Designing a minibinder against a sigma-70 domain protein

A phenylalanine on one of the target's helices sits at the centre of this site, with hydrophobic side chains around it and acidic ones nearby. The target is an RNA polymerase sigma-70 domain-containing protein from Lachnoclostridium sp. An138, and the sequence shown may cover just one domain.

Target sequence: MDIKMESFEKEELKDVLIIKNDSKEVADDTYFQEVVLEYINNKMDNIEKSIIKYRYGLCGQKMTQREVSNVLGVPCSYIDRVEKRALIKMQNYFDNKVGGI

Starting binder, 84 residues: DEEEEEEEDEAELEAELAALLDSGITDEAAFFRRARKIMRRAMRKLARRAPSMSRKQVRRRRARIRTKIFKARVVFVLSQMANQ

The two are predicted to dock like this:
Amino acid sequence: MDIKMESFEKEELKDVLIIKNDSKEVADDTYFQEVVLEYINNKMDNIEKSIIKYRYGLCGQKMTQREVSNVLGVPCSYIDRVEKRALIKMQNYFDNKVGGI
Amino acid sequence: DEEEEEEEDEAELEAELAALLDSGITDEAAFFRRARKIMRRAMRKLARRAPSMSRKQVRRRRARIRTKIFKARVVFVLSQMANQ
């Protein structure tokens, strides 16, 4: 029986409760915009990129999900799923690039 | 019910982040500082529940909290660039 699997060590609670990497998060703020833009421009596929750029006005005026849905001919639910997936992938990219977890 | 508590905690977190995004803050450092305070609050709530949860459950909730904070930061940054 592995007691560590059933209980929380004090150090694990520190990782959850006390943000031990506050200094790391502050340093990561310096690169945040650069990394986000790099991902959007160079790592997203064309449909994800278009959705993000239209939704947030990177190609002009900011568009709602409904407006993007009308322009691209896809459901709002699809746009929502693409945005959520893109954010998860972007977060993983950011974490790996700056050595975060 | 654990599912109901999780939904309430997530709804509260989303409401705090939505209020932050609607707060009118344009300074990135100030926004990120407040987002970290929101994250710390959410993590304290998780820590209070953690003794009654499996390690996998704790990791899953932690990951969801971190993703919501990350999303808010991305939304802020993109909104500021679009206003330029």
């Amino acid at each position: 029986m592995d007691i560590k699997m059933e209980s929380f060590e004090k150090e694990e609670l520190k990782d959850v409760l006390i943000i031990k990497n506050d200094s790391k998060e502050v340093a990561d703020d310096t690169y945040f915009q650069e990394v986000v833009l790099e991902y959007i421009n160079n790592k997203m596929d064309n449909i994800e990129k278009s959705i993000i750029k239209y939704r947030y006005g990177l190609c002009g005026q900011k568009m709602t999900q409904r407006e993007v849905s009308n322009v691209l001919g896809v459901p709002c639910s699809y746009i929502d799923r693409v945005e959520k997936r893109a954010l998860i992938k972007m977060q993983n990219y950011f974490d790996n690039k700056v050595g975060g977890i | 019910d654990e599912e109901e508590e999780e939904e309430e905690d997530e709804a509260e977190l989303e409401a705090e982040l939505a209020a932050l995004l609607d707060s009118g803050i344009t300074d990135e450092a100030a926004f990120f500082r407040r987002a970290r305070k929101i994250m710390r609050r959410a993590m304290r709530k998780l820590a209070r529940r953690a003794p009654s949860m499996s390690r996998k459950q704790v990791r899953r909730r932690r990951a969801r909290i971190r993703t919501k904070i990350f999303k808010a930061r991305v939304v802020f940054v993109l909104s500021q660039m679009a206003n330029q």

All structures and binding changes described here are computational predictions, not experimental observations.

That central phenylalanine is target F32. The binder approaches it with its second and third helices, placing its own F32 and F70, R73, V74 and V77 against the ring. Each variant carries one binder mutation and is compared with the template, the best design up to that point.

1. R55S changes a third-helix arginine that lies against target F8 and forms a salt bridge with target E12. According to the prediction, the variant binds about as well as the template, which stays unchanged. Serine makes no lasting contact, and binder L78 also loses touch with target L58. A salt bridge can evidently contribute little, perhaps because water solvates the separated charges well.

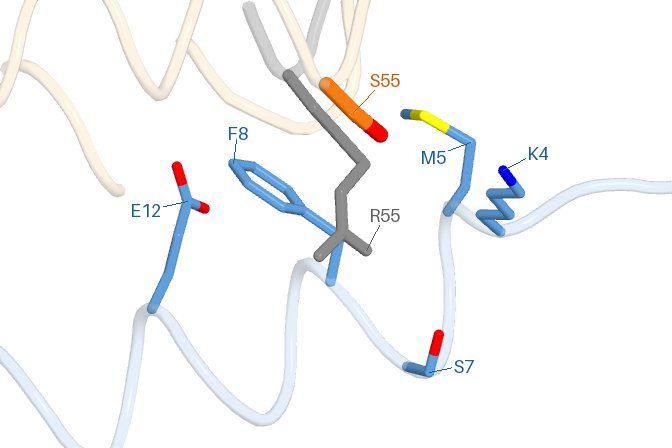
R55S near target F8 and E12, with the old side chain gray, the new one orange and target residues blue. Here and below, any dashes link polar atoms that lie close in one sampled model; the discussion ignores those that don't recur across predictions.

2. F70V replaces the third-helix ring that nestles among target F32, M90, Q91 and F94. Benchmarked against the template, the variant ranks far lower for predicted binding and is dropped. The model cannot place it reliably, so its contacts are unknown. Valine is probably too short to fill this hydrophobic hollow.

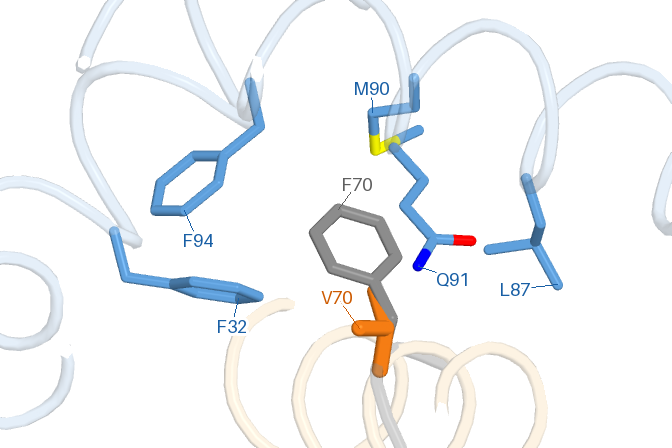
F70V, overlaid on the template's pose, with target F32, M90, Q91 and F94.

3. R44Y alters a second-helix arginine with no persistent target contact. The calculations indicate that the mutation is roughly neutral toward complex formation, and it is not kept. Tyrosine finds no steady partner either, so its ring seems to have nothing to bury itself against.

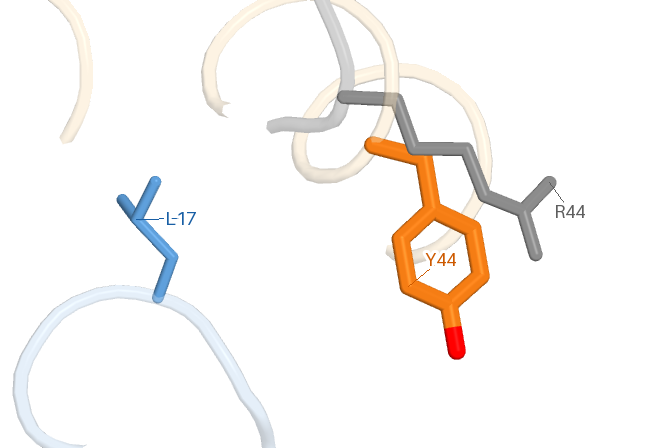
R44Y with target L17.

4. K71R swaps a third-helix lysine that rests on target L87. By the model's reckoning, the variant is about as good a binder as the template, so lysine stays. Arginine also rests on L87, although binder L78 loses its contact with target L58. Either side chain can offer leucine an aliphatic stem, which may explain the tie.

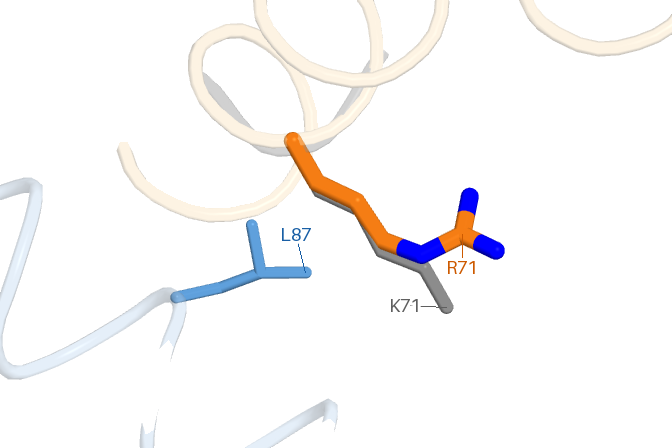
K71R beside target L87.

5. V75A trims a third-helix valine that presses on target Y56. The prediction has this variant binding better, and it becomes the template. Alanine still reaches Y56. The smaller residue may let the helix settle more comfortably against the ring, and alanine also favors helical structure more than β-branched valine does.

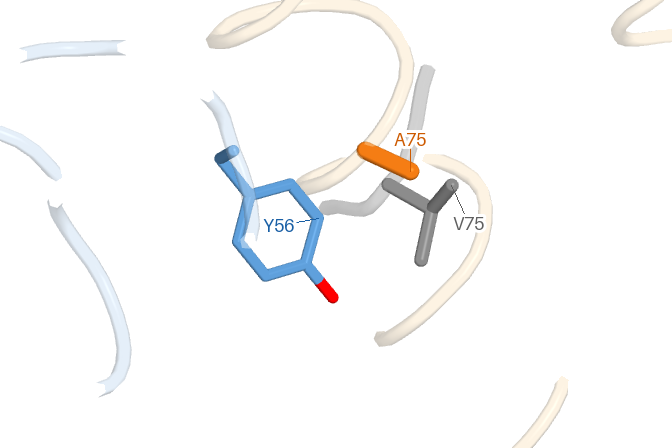
V75A beside target Y56.

6. F70V is now made in the A75 template, where F70 still contacts target F32, M90, Q91 and F94. The variant ranks far below the template for computed binding and is discarded. Once more, no trustworthy arrangement of the complex emerges. The gain at position 75 apparently cannot make up for the missing ring.

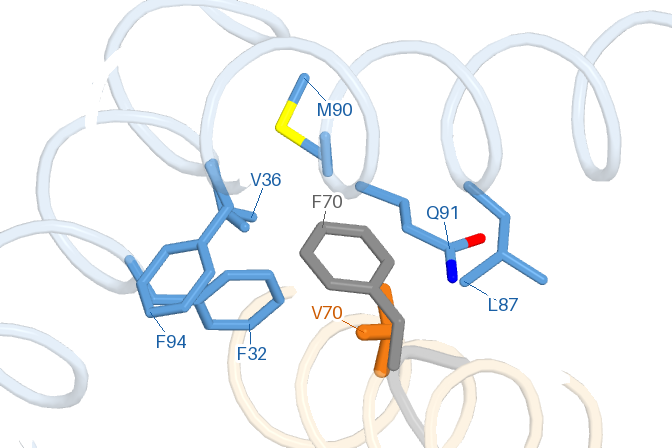
F70V among target F32, M90, Q91 and F94.

7. F70L puts leucine in place of the same ring, between target F32, M90, Q91 and F94. The calculations indicate that it strongly disfavors complex formation, so F70 stays. The bound position is again uncertain. Leucine is larger than valine and similarly hydrophobic, so its result suggests that the hollow needs phenylalanine's full size or flat aromatic face.

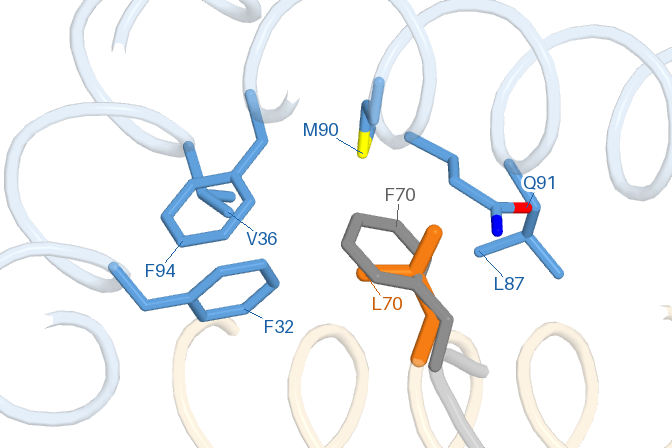
F70L among target F32, M90, Q91 and F94.

8. R62E reverses the charge of a third-helix residue that leans on target L17. The model rates the variant about as good a binder as the template, and it is not adopted. Glutamate only grazes target V16, and the salt bridge from binder R66 to target D95 disappears. Neither contact that is lost appears to matter much.

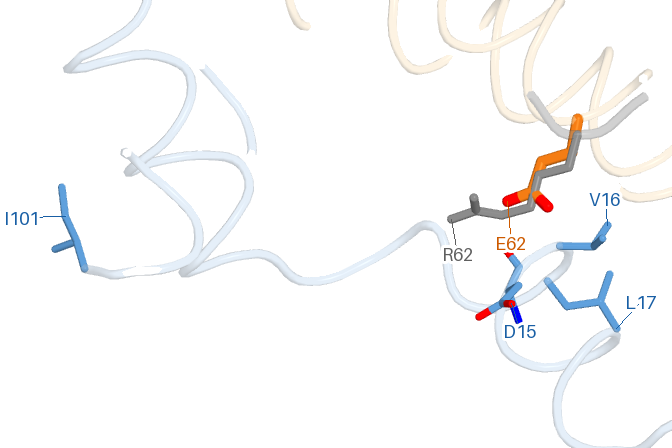
R62E near target D15, V16 and L17.

9. K71S shortens the lysine lying against target L87. According to the prediction, binding is essentially the same, and the template stands. Serine only just reaches L87. Since lysine, arginine and serine all fare alike, packing from position 71 seems dispensable.

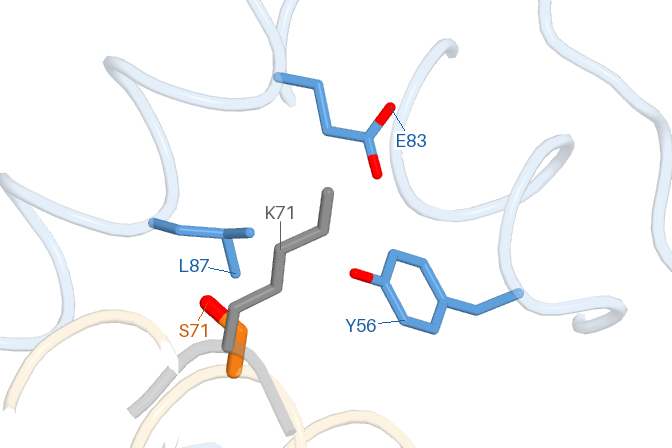
K71S near target Y56, E83 and L87.

10. R59F replaces a third-helix arginine that has no regular partner on the target. Benchmarked against the template, the variant ranks about equally for predicted binding and is set aside. The new ring does lie against target F8 and V16. The contacts alone do not explain why this added hydrophobic packing brings no gain.

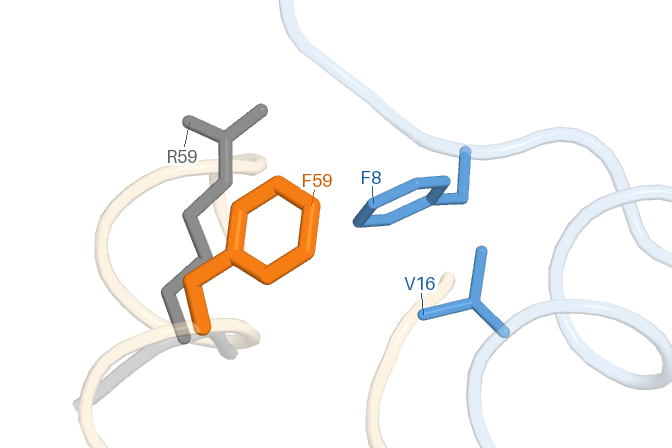
R59F with target F8 and V16.

11. A75Y puts a large aromatic side chain where alanine meets target Y56. The calculations indicate that this disfavors complex formation, so alanine is retained. Tyrosine contacts Y56 and target K62, and also hydrogen bonds to the latter. Given that alanine outperforms valine too, the likely cost is bulk in a place where the helix needs to sit close.

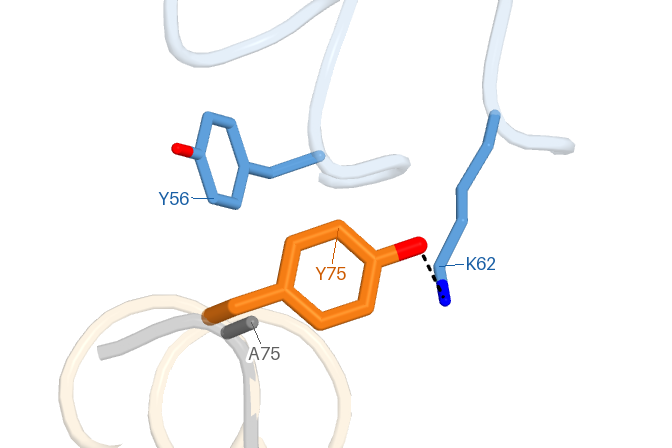
A75Y with target Y56 and K62.

12. M81I changes a methionine near the end of the third helix that, in the current template, touches target L37. By the model's reckoning, the variant is a stronger binder, and it takes over as the template. Isoleucine contacts both L37 and target L58. Its compact, less flexible side chain may fit these leucines while giving up less freedom of movement on binding.

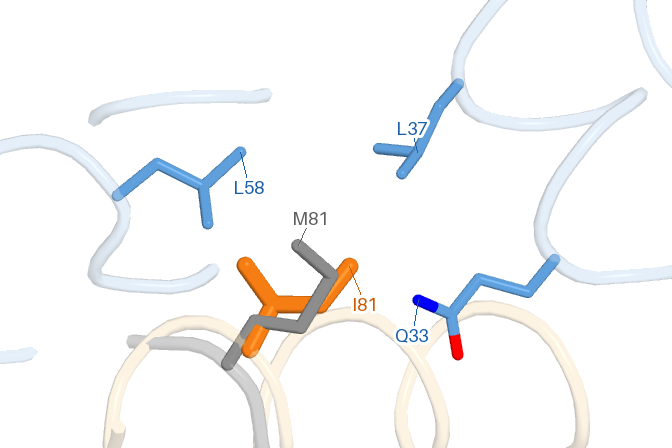
M81I with target Q33, L37 and L58.

13. A75Y is made in the I81 template, again replacing the alanine against target Y56. The variant is predicted to bind worse than the template and is dropped. Tyrosine keeps the Y56 contact, binder S79 gains a hydrogen bond to target K62, and binder R62 no longer packs against target V16. The repeated loss supports the inference that position 75 has little room.

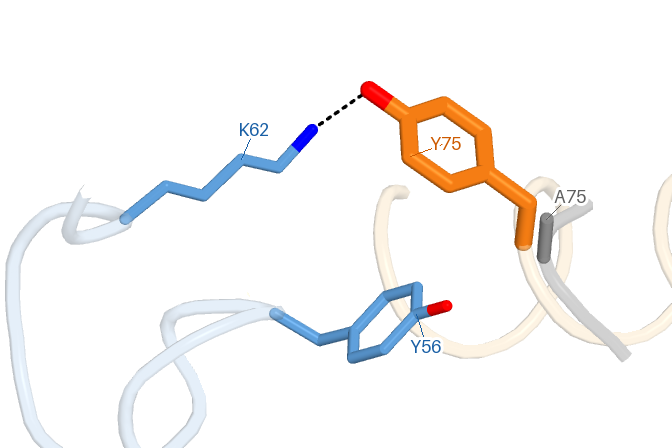
A75Y in the I81 background, with target Y56 and K62.

14. R62G removes a side chain that now rests on target V16 and hydrogen bonds to its backbone. The variant ranks level with the template for computed binding, and arginine stays. Glycine holds no steady contact, and the bridge between binder R66 and target D95 is lost again. As with glutamate, the result suggests that position 62 bears little load.

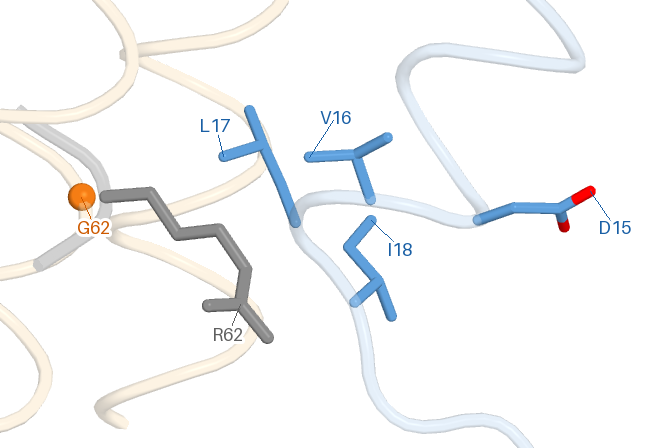
R62G near target D15, V16, L17 and I18.

15. T67L replaces a third-helix threonine that hydrogen bonds to target Q91. The calculations indicate that the mutation favors complex formation, making this the new template. Leucine gives up that bond and settles against target L87 and I88, while binder A50 gains a contact with target L13. Covering this nonpolar patch is probably worth more than the polar bond, and leucine also suits a helix better.

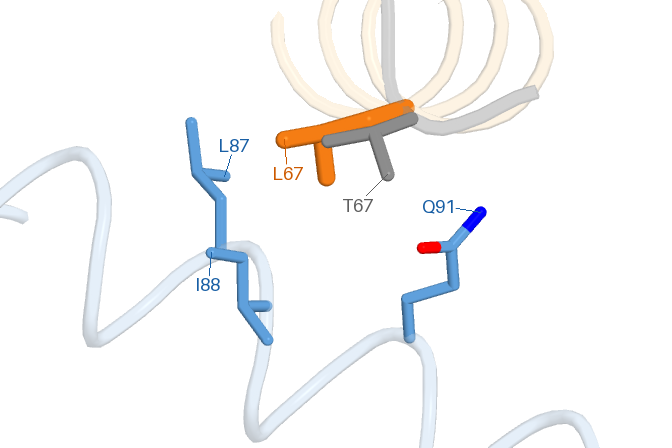
T67L with target L87, I88 and Q91.

16. E28Q neutralizes a second-helix glutamate that only brushes target D29 and Q33. The model finds the variant about as good a binder as the template, so it is not carried forward. Glutamine hydrogen bonds to the backbone of D29. Removing a negative charge near an aspartate might be expected to help, but this position may be too peripheral for it to count.

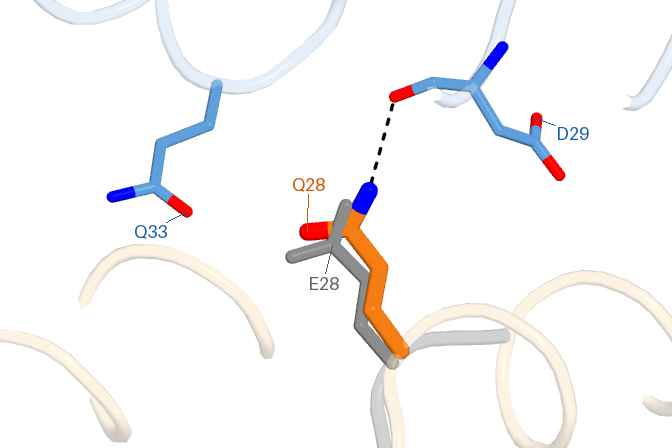
E28Q near target D29 and Q33.

17. R66E reverses the charge of a third-helix residue with a salt bridge to target D95 and a backbone hydrogen bond to target Q91. According to the prediction, binding hardly changes, and the template is kept. Glutamate makes only glancing contact with Q91, and binder A50 loses its contact with target L13. This agrees with the variants at position 62, which also lose the D95 bridge at no apparent cost.

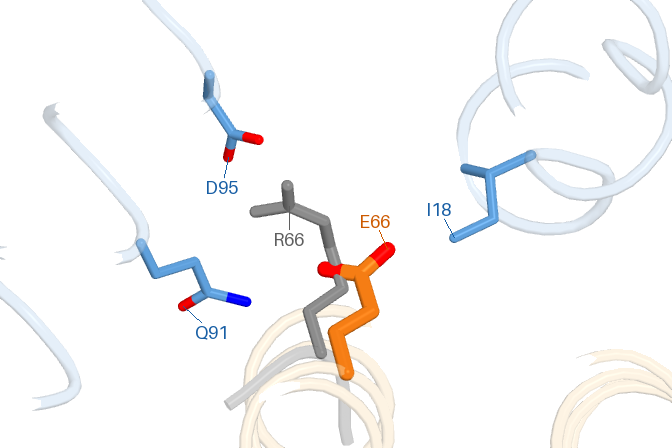
R66E near target I18, Q91 and D95.

The best design overall is variant 15, which combines V75A, M81I and T67L. It is predicted to bind far better than the starting design, and its interface is modelled with confidence.

Final sequence: DEEEEEEEDEAELEAELAALLDSGITDEAAFFRRARKIMRRAMRKLARRAPSMSRKQVRRRRARIRLKIFKARVAFVLSQIANQ

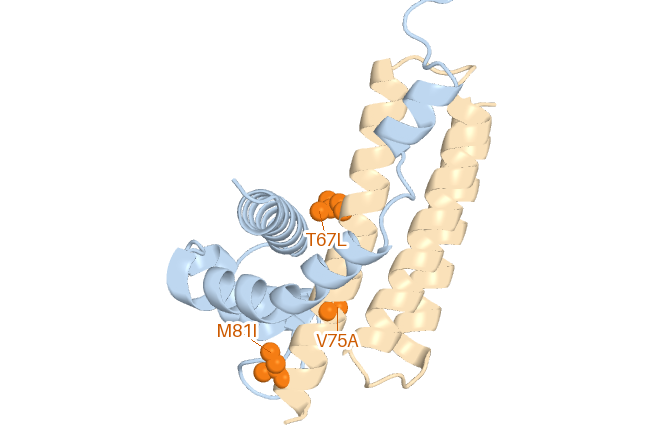
The final complex, with the target pale blue, the binder pale orange and the side chains that differ from the start as orange spheres.

The predictions favor a binder whose third helix presents a closely fitted hydrophobic face. Position 70 needs its phenylalanine among target F32, M90, Q91 and F94. Leucine is preferred at 67 against target L87 and I88, alanine at 75 against target Y56, and isoleucine at 81 beside target L37. Binder F32, R36, R73, V74, V77 and L78 also line the interface, though their importance is untested.

The changes to avoid are a smaller aliphatic residue at 70 and bulk at 75. Binder positions 28, 44, 55, 59, 62, 66 and 71 tolerate the substitutions tried without gaining from them. In these predictions, the fit of nonpolar side chains matters more than extra hydrogen bonds or the salt bridges to target E12 and D95.